Side-chain changes in a nanobody against a polymer-forming cytoskeletal protein

A loop phenylalanine, set among acidic residues and arginines, lay at the centre of the modelled nanobody site on a polymer-forming cytoskeletal protein from Microbacteriaceae. All structures and binding outcomes described here were predicted by computer, and none was measured.

Target sequence: MSIETSPRTGPRTIYRDEDIVDVRTEQYRIHQNGGGLVALTAHVAASVYVAQRAIIKDRAIVVGSVRLFDRAVIEDSAVVADSCTLRGDSSVGGEAILRGSVQLNHEARADGNVRLSGGLQLQYFARVSQGSFAGGMTVQ

Starting nanobody sequence: QLQLVESGGGLVQAGGSMRLSCAASGTSGIYVVGWHRQAPGKQRELVAKIRGGLTDYDDSVKGRFTISRDNTKNTVYLQMNSLKVEDTAVYYCAAIARSNRSLSYWGQGTQVTVSS

The predicted pose of the binder on its target:
Amino acid sequence: MSIETSPRTGPRTIYRDEDIVDVRTEQYRIHQNGGGLVALTAHVAASVYVAQRAIIKDRAIVVGSVRLFDRAVIEDSAVVADSCTLRGDSSVGGEAILRGSVQLNHEARADGNVRLSGGLQLQYFARVSQGSFAGGMTVQ
Amino acid sequence: QLQLVESGGGLVQAGGSMRLSCAASGTSGIYVVGWHRQAPGKQRELVAKIRGGLTDYDDSVKGRFTISRDNTKNTVYLQMNSLKVEDTAVYYCAAIARSNRSLSYWGQGTQVTVSS
Repeated sequence: MSIETSPRTGPRTIYRDEDIVDVRTEQYRIHQNGGGLVALTAHVAASVYVAQRAIIKDRAIVVGSVRLFDRAVIEDSAVVADSCTLRGDSSVGGEAILRGSVQLNHEARADGNVRLSGGLQLQYFARVSQGSFAGGMTVQ
Repeated sequence: QLQLVESGGGLVQAGGSMRLSCAASGTSGIYVVGWHRQAPGKQRELVAKIRGGLTDYDDSVKGRFTISRDNTKNTVYLQMNSLKVEDTAVYYCAAIARSNRSLSYWGQGTQVTVSS
């Protein structure tokens, strides 16, 4: 027999428009800079901006002046640092490492074991999962 | 895995209308579908996307193009009205499956030619 003695101890799924995000509210905190959700297991600096509809999940590490707008997601074991910016419905996951001023827009995603730096821009349906890319180019 | 097949392209006079279809087949549900286009000598650009009930459009087509989805037929439509010569391009359907968000799937493309 499973005993649930405190209120709201089970998982709750949060839907953000058309996104289906399984979020257990007791496993998240509201991030003061922006009002978005940050997993208790994640390491997120106070300087990071997380918009109300954005979320940092799992064991992600997000430091520096990183900004998540709109419905952006950072998840898994990703590391995002410096001045990277996520907008729209973009996401970073896996064991990706982003530094410098990388920008993700629209539905772009970086994951796997990719390493991104510089002023690189990912947009539209761009997908990068492996390799190392730097500079101020646009990937789409 | 997903396979995407576009249809509905062809020749149309400026000011006319056309509907493109993107039929998806495979074992996964669709997370998001977008229509992209590539005109001669230009890079491919996102024209419209739909994720659930939320739609988004490039400024150049707002008010003229409408994207919609029929989940029962696993098909996405792009209704194009008030067509202009500058809408001439190969139109591609692209999708991201719910089962693997690390990949995008692309159709073969369908030609849309708008004549004056």

Residues were numbered sequentially along each chain, without an antibody scheme. Initially that phenylalanine, target Phe125, was surrounded by binder Val32, His36, Leu46, Ala94 and Ile96, while binder Lys49 and Arg51 formed salt bridges with target Asp89 and Glu107. Each variant was compared with the parent sequence, the best design up to that point. All changes were in the binder.

The first variant combined Y31L and V32A in CDR1. Tyr31 had packed against and hydrogen-bonded to target Asp19, and Val32 had rested on target Glu107 and Phe125. Predicted binding was greatly improved, and this became the parent sequence. Leu31 lay against target Glu18, and Ala32 kept only the Glu107 contact. Binder Glu45 gained packing with target Tyr124, and binder Ile96 with Glu107. The smaller side chains may have let the binder settle more comfortably, although neither change was tested alone.

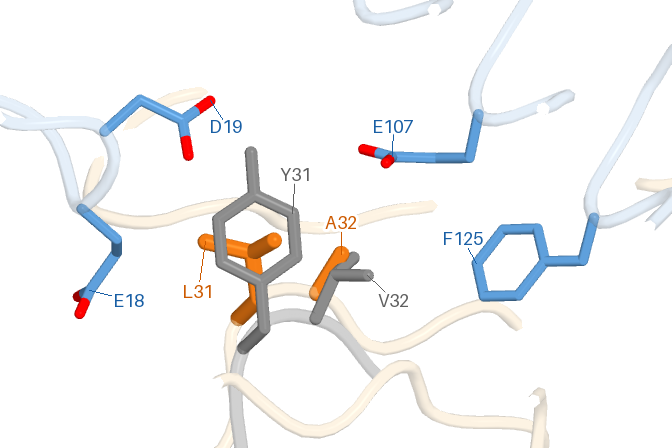
Y31L and V32A with target Glu18, Asp19, Glu107 and Phe125 (old side chains gray, new ones orange, target residues blue). Dashes in these pictures mark polar contacts in a single prediction; the text follows the consensus of the predictions, so the two can differ.

I30K in CDR1 was next paired with R98N in CDR3. Ile30 had no consistent target contact, whereas Arg98 formed a salt bridge with target Glu18. The variant ranked far worse and could not be placed reliably on the target. Loss of the charge pair was a plausible cause, as was disturbance of CDR1 by lysine.

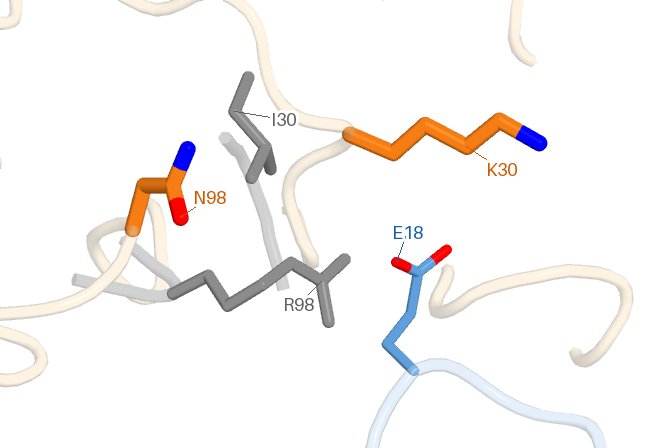
R98N and I30K overlaid on the parent pose, with target Glu18.

A94K replaced a framework alanine lying against target Phe125, and L103I altered a CDR3 leucine that grazed target Arg127. Predicted binding was sharply reduced, with no dependable model of the complex. A long, charged lysine probably fitted poorly where a methyl group had met the aromatic ring.

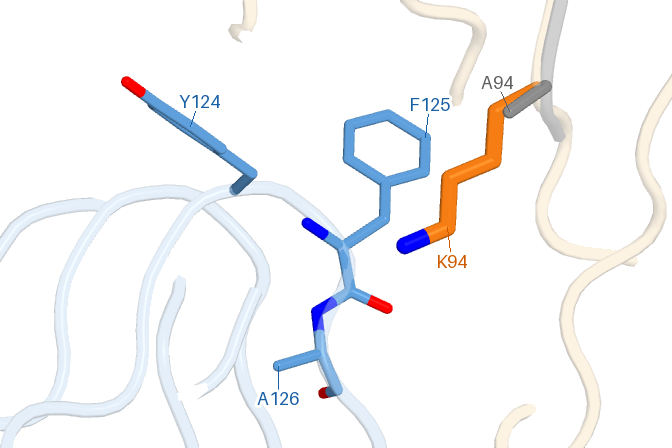
A94K overlaid on the parent pose, with target Tyr124, Phe125 and Ala126.

Another variant carried G29S, L31Y and S104I. Gly29 made no lasting contact, Leu31 touched target Glu18, and CDR3 Ser104 brushed target Phe125 and Arg127. It was predicted to bind much more weakly, and its orientation was uncertain. A cost from restoring tyrosine would agree with the first variant, but isoleucine at 104 could also have been responsible.

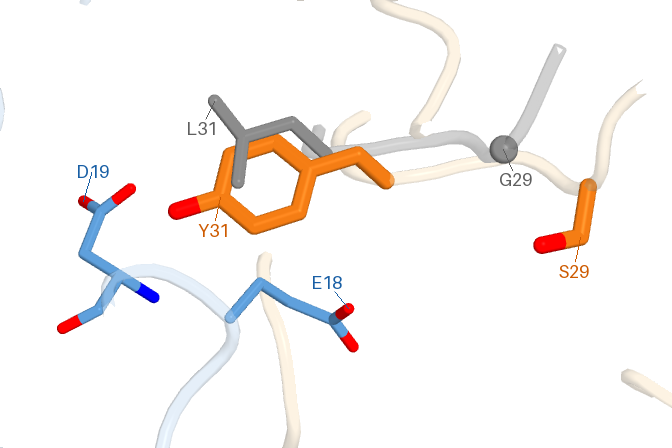
L31Y and G29S overlaid on the parent pose, with target Glu18 and Asp19.

L103V and S104I changed neighbouring CDR3 residues, both in slight contact with target Arg127, and Ser104 also with Phe125. This pair ranked far worse, yielding no reliable pose. Adjacent β-branched side chains may have strained the loop or crowded the target.

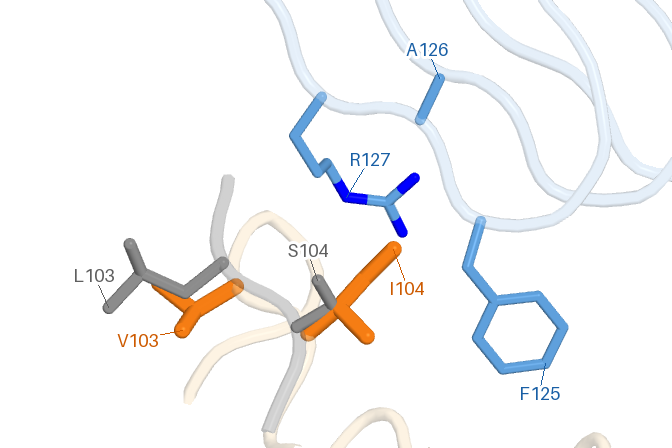
S104I and L103V overlaid on the parent pose, with target Phe125, Ala126 and Arg127.

G29S, A32V and S104V were then combined. Gly29 lacked a steady partner, Ala32 touched target Glu107, and Ser104 only skimmed target Phe125 and Arg127. Predicted binding was improved, and all three changes passed into the parent sequence. Val32 regained the Phe125 contact and Val104 packed against Phe125 and Arg127, while Ser29 made no steady contact and binder Ile96 lost its packing with Glu107. Fuller nonpolar coverage of Phe125 was the likely benefit, though no single change could be credited. The return of valine also suggested that Ala32 had not been essential to the earlier gain.

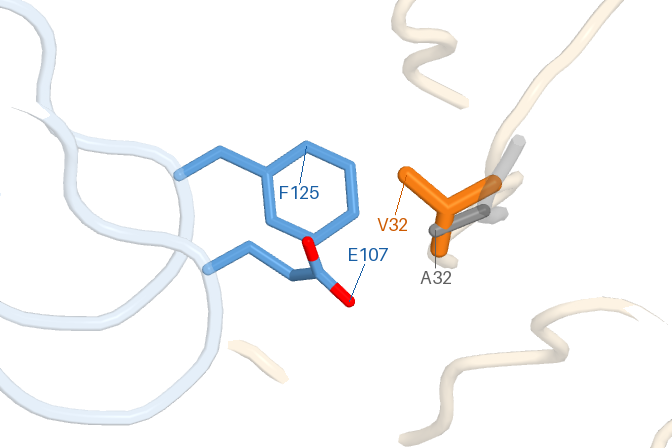
A32V with target Glu107 and Phe125.

On this background, L31I altered a leucine now only lightly touching target Glu18 and Asp19, and V32K replaced the valine against target Glu107 and Phe125. The variant ranked far worse, and no trustworthy complex emerged. Despite the nearby glutamate, lysine may have been too long and polar for the space beside the ring.

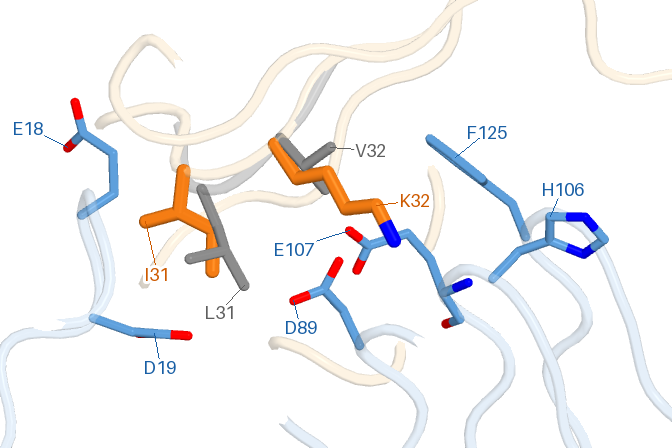
V32K and L31I overlaid on the parent pose, with target Glu18, Asp19, Glu107 and Phe125.

V32K was also combined with G34W and R101W. Val32 packed against target Glu107 and Phe125, and Gly34 just reached Phe125. CDR3 Arg101, close to target Arg109, made a salt bridge with target Glu75 and a backbone hydrogen bond to target Arg127. Predicted binding was greatly reduced, leaving the new contacts undefined. Crowding around Phe125 and loss of the salt bridge could both have contributed.

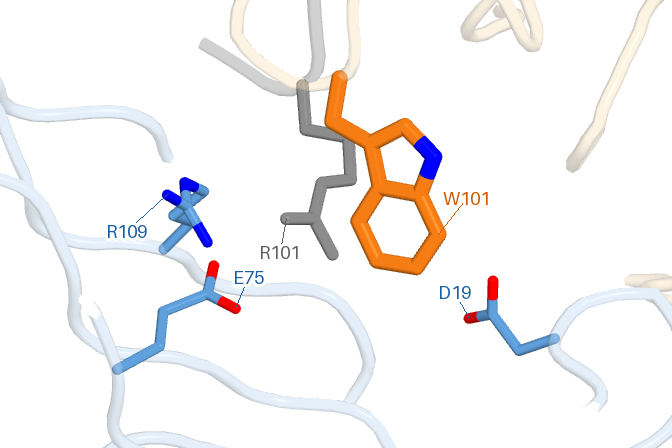
R101W overlaid on the parent pose, with target Asp19, Glu75 and Arg109.

The next variant contained L31D, T55P and V104I. Leu31 bordered target Glu18 and Asp19, CDR2 Thr55 had no stable contact, and Val104 lay on target Phe125 and Arg127. It was predicted to bind far more weakly and had no settled pose. Aspartate may have been repelled by the acidic pair, proline may have distorted the backbone, or isoleucine may have been too large.

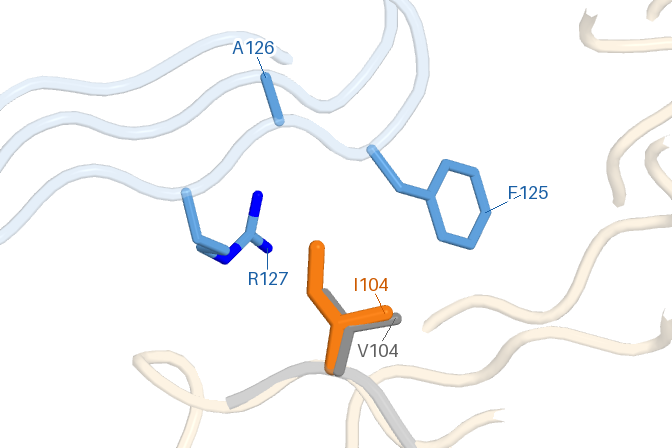
V104I overlaid on the parent pose, with target Phe125, Ala126 and Arg127.

L31N and V104I changed the same leucine and valine, this time alongside G53N at a CDR2 glycine that grazed target Asp17. The result ranked far worse and could not be positioned with confidence. Every variant with Ile104 had fared poorly, suggesting limited room beside target Phe125, although each had carried other changes.

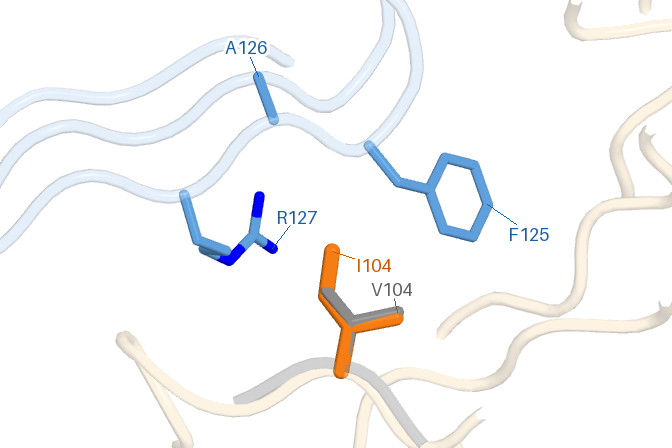
V104I superimposed on the parent pose beside target Phe125, Ala126 and Arg127.

G52N, L54H and R101K followed. In CDR2, Gly52 skimmed target Asp17 and Glu18, and Leu54 packed against target Asp17 and Arg71; in CDR3, Arg101 paired with target Glu75. Predicted binding was strongly reduced, with no clear binding geometry. Lysine kept the positive charge, so the cause may have been loss of arginine's shape, glycine's flexibility or leucine's packing.

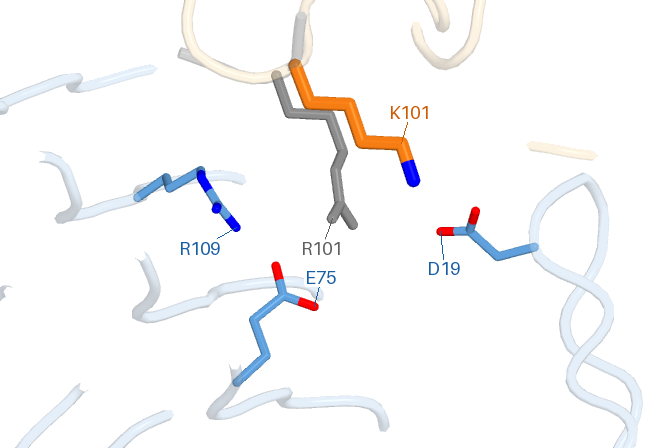
R101K overlaid on the parent pose, with target Asp19, Glu75 and Arg109.

V33I enlarged a CDR1 valine in marginal contact with target Phe125, and L54T shortened the leucine against target Asp17 and Arg71. The variant ranked far worse. The binder shifted, and neither new residue held a steady contact. Binder Gln43 lost its hydrogen bond to target Gln140, and binder Leu46 its packing with target His106. Threonine was perhaps too short to support this edge of the interface, though Ile33 could also have prompted the movement.

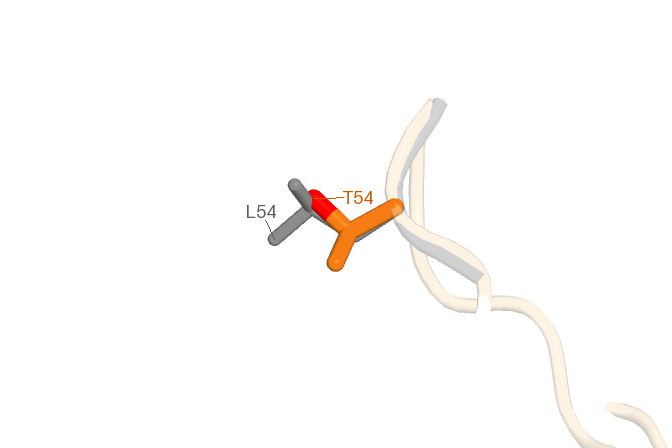
L54T, with the parent binder overlaid on the variant's pose.

G34K, G52A and S102P were introduced together. Gly34 lightly touched target Phe125, Gly52 bordered target Asp17 and Glu18, and CDR3 Ser102 hydrogen-bonded to target Asp111. Much weaker binding was predicted, without a credible pose. Proline could not donate that hydrogen bond, and the glycine positions may have lacked room for side chains.

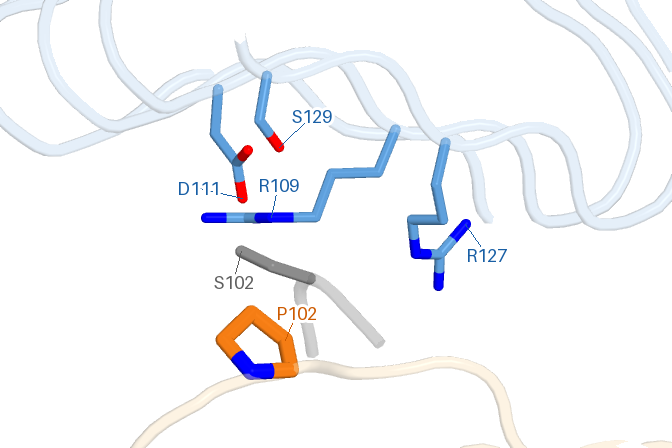
S102P overlaid on the parent pose, with target Arg109, Asp111, Arg127 and Ser129.

G34Y and R98N replaced the glycine beside target Phe125 and an arginine that, in this parent, only brushed target Glu18. Predicted binding was greatly reduced, and the interface was unresolved. Like tryptophan and lysine, tyrosine at 34 probably crowded Phe125, although R98N had also appeared in an earlier low-ranking variant.

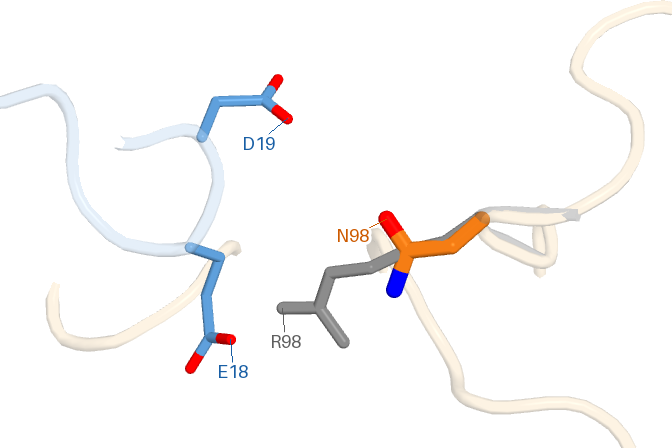
R98N overlaid on the parent pose, with target Glu18 and Asp19.

K49Q and L54I both fell in CDR2. Lys49 had formed salt bridges with target Asp89 and Glu107 and lain against Phe125, while Leu54 had contacted target Asp17 and Arg71. This variant ranked far worse, with no reliable placement. Neutralizing the lysine was the likelier cause, but altered branching at 54 could not be excluded.

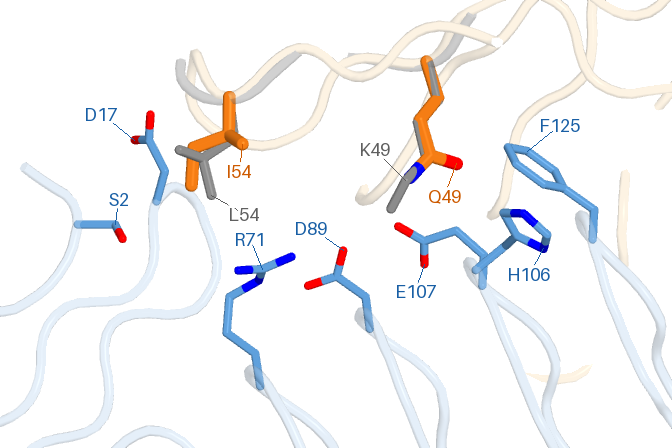
K49Q and L54I overlaid on the parent pose, with target Asp17, Arg71, Asp89, Glu107 and Phe125.

The best design overall was the sixth variant, which differed from the start by G29S, Y31L and S104V, position 32 having returned to valine. It was predicted to bind much more tightly than the start, with a confidently modelled interface.

Best sequence: QLQLVESGGGLVQAGGSMRLSCAASGTSSILVVGWHRQAPGKQRELVAKIRGGLTDYDDSVKGRFTISRDNTKNTVYLQMNSLKVEDTAVYYCAAIARSNRSLVYWGQGTQVTVSS

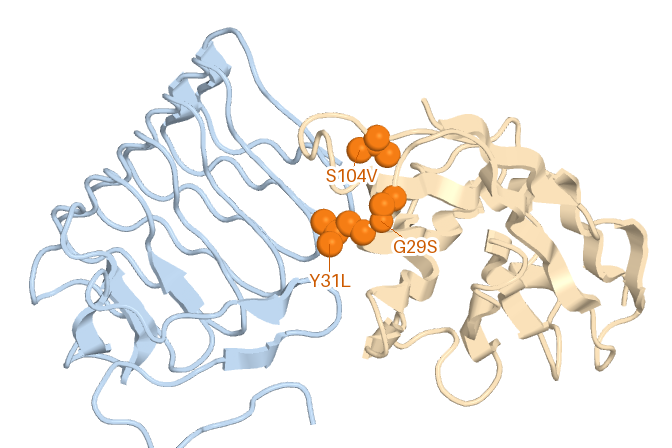
The whole final complex, with the target pale blue, the binder pale orange and side chains differing from the start as orange spheres.

The predictions favored a close, largely nonpolar enclosure of target Phe125 by binder Val32, His36, Leu46, Ala94, Ile96 and Val104, with glycine retained at 34. Around it, they favored positive side chains facing the target's acids: Lys49 and Arg51 at Asp89 and Glu107, Arg101 at Glu75, and Arg69 at Glu18. The best design also had leucines at 31 and 54, and hydrogen bonds from Ser102 to target Asp111 and from Gln43 to target Gln140. Disfavored variants put bulk or charge at binder positions 32, 34 or 94, placed isoleucine at 104, replaced Leu31, Leu54 or the CDR2 glycines, or removed salt bridges. Because changes always came in groups, these preferences remained inferences about individual positions.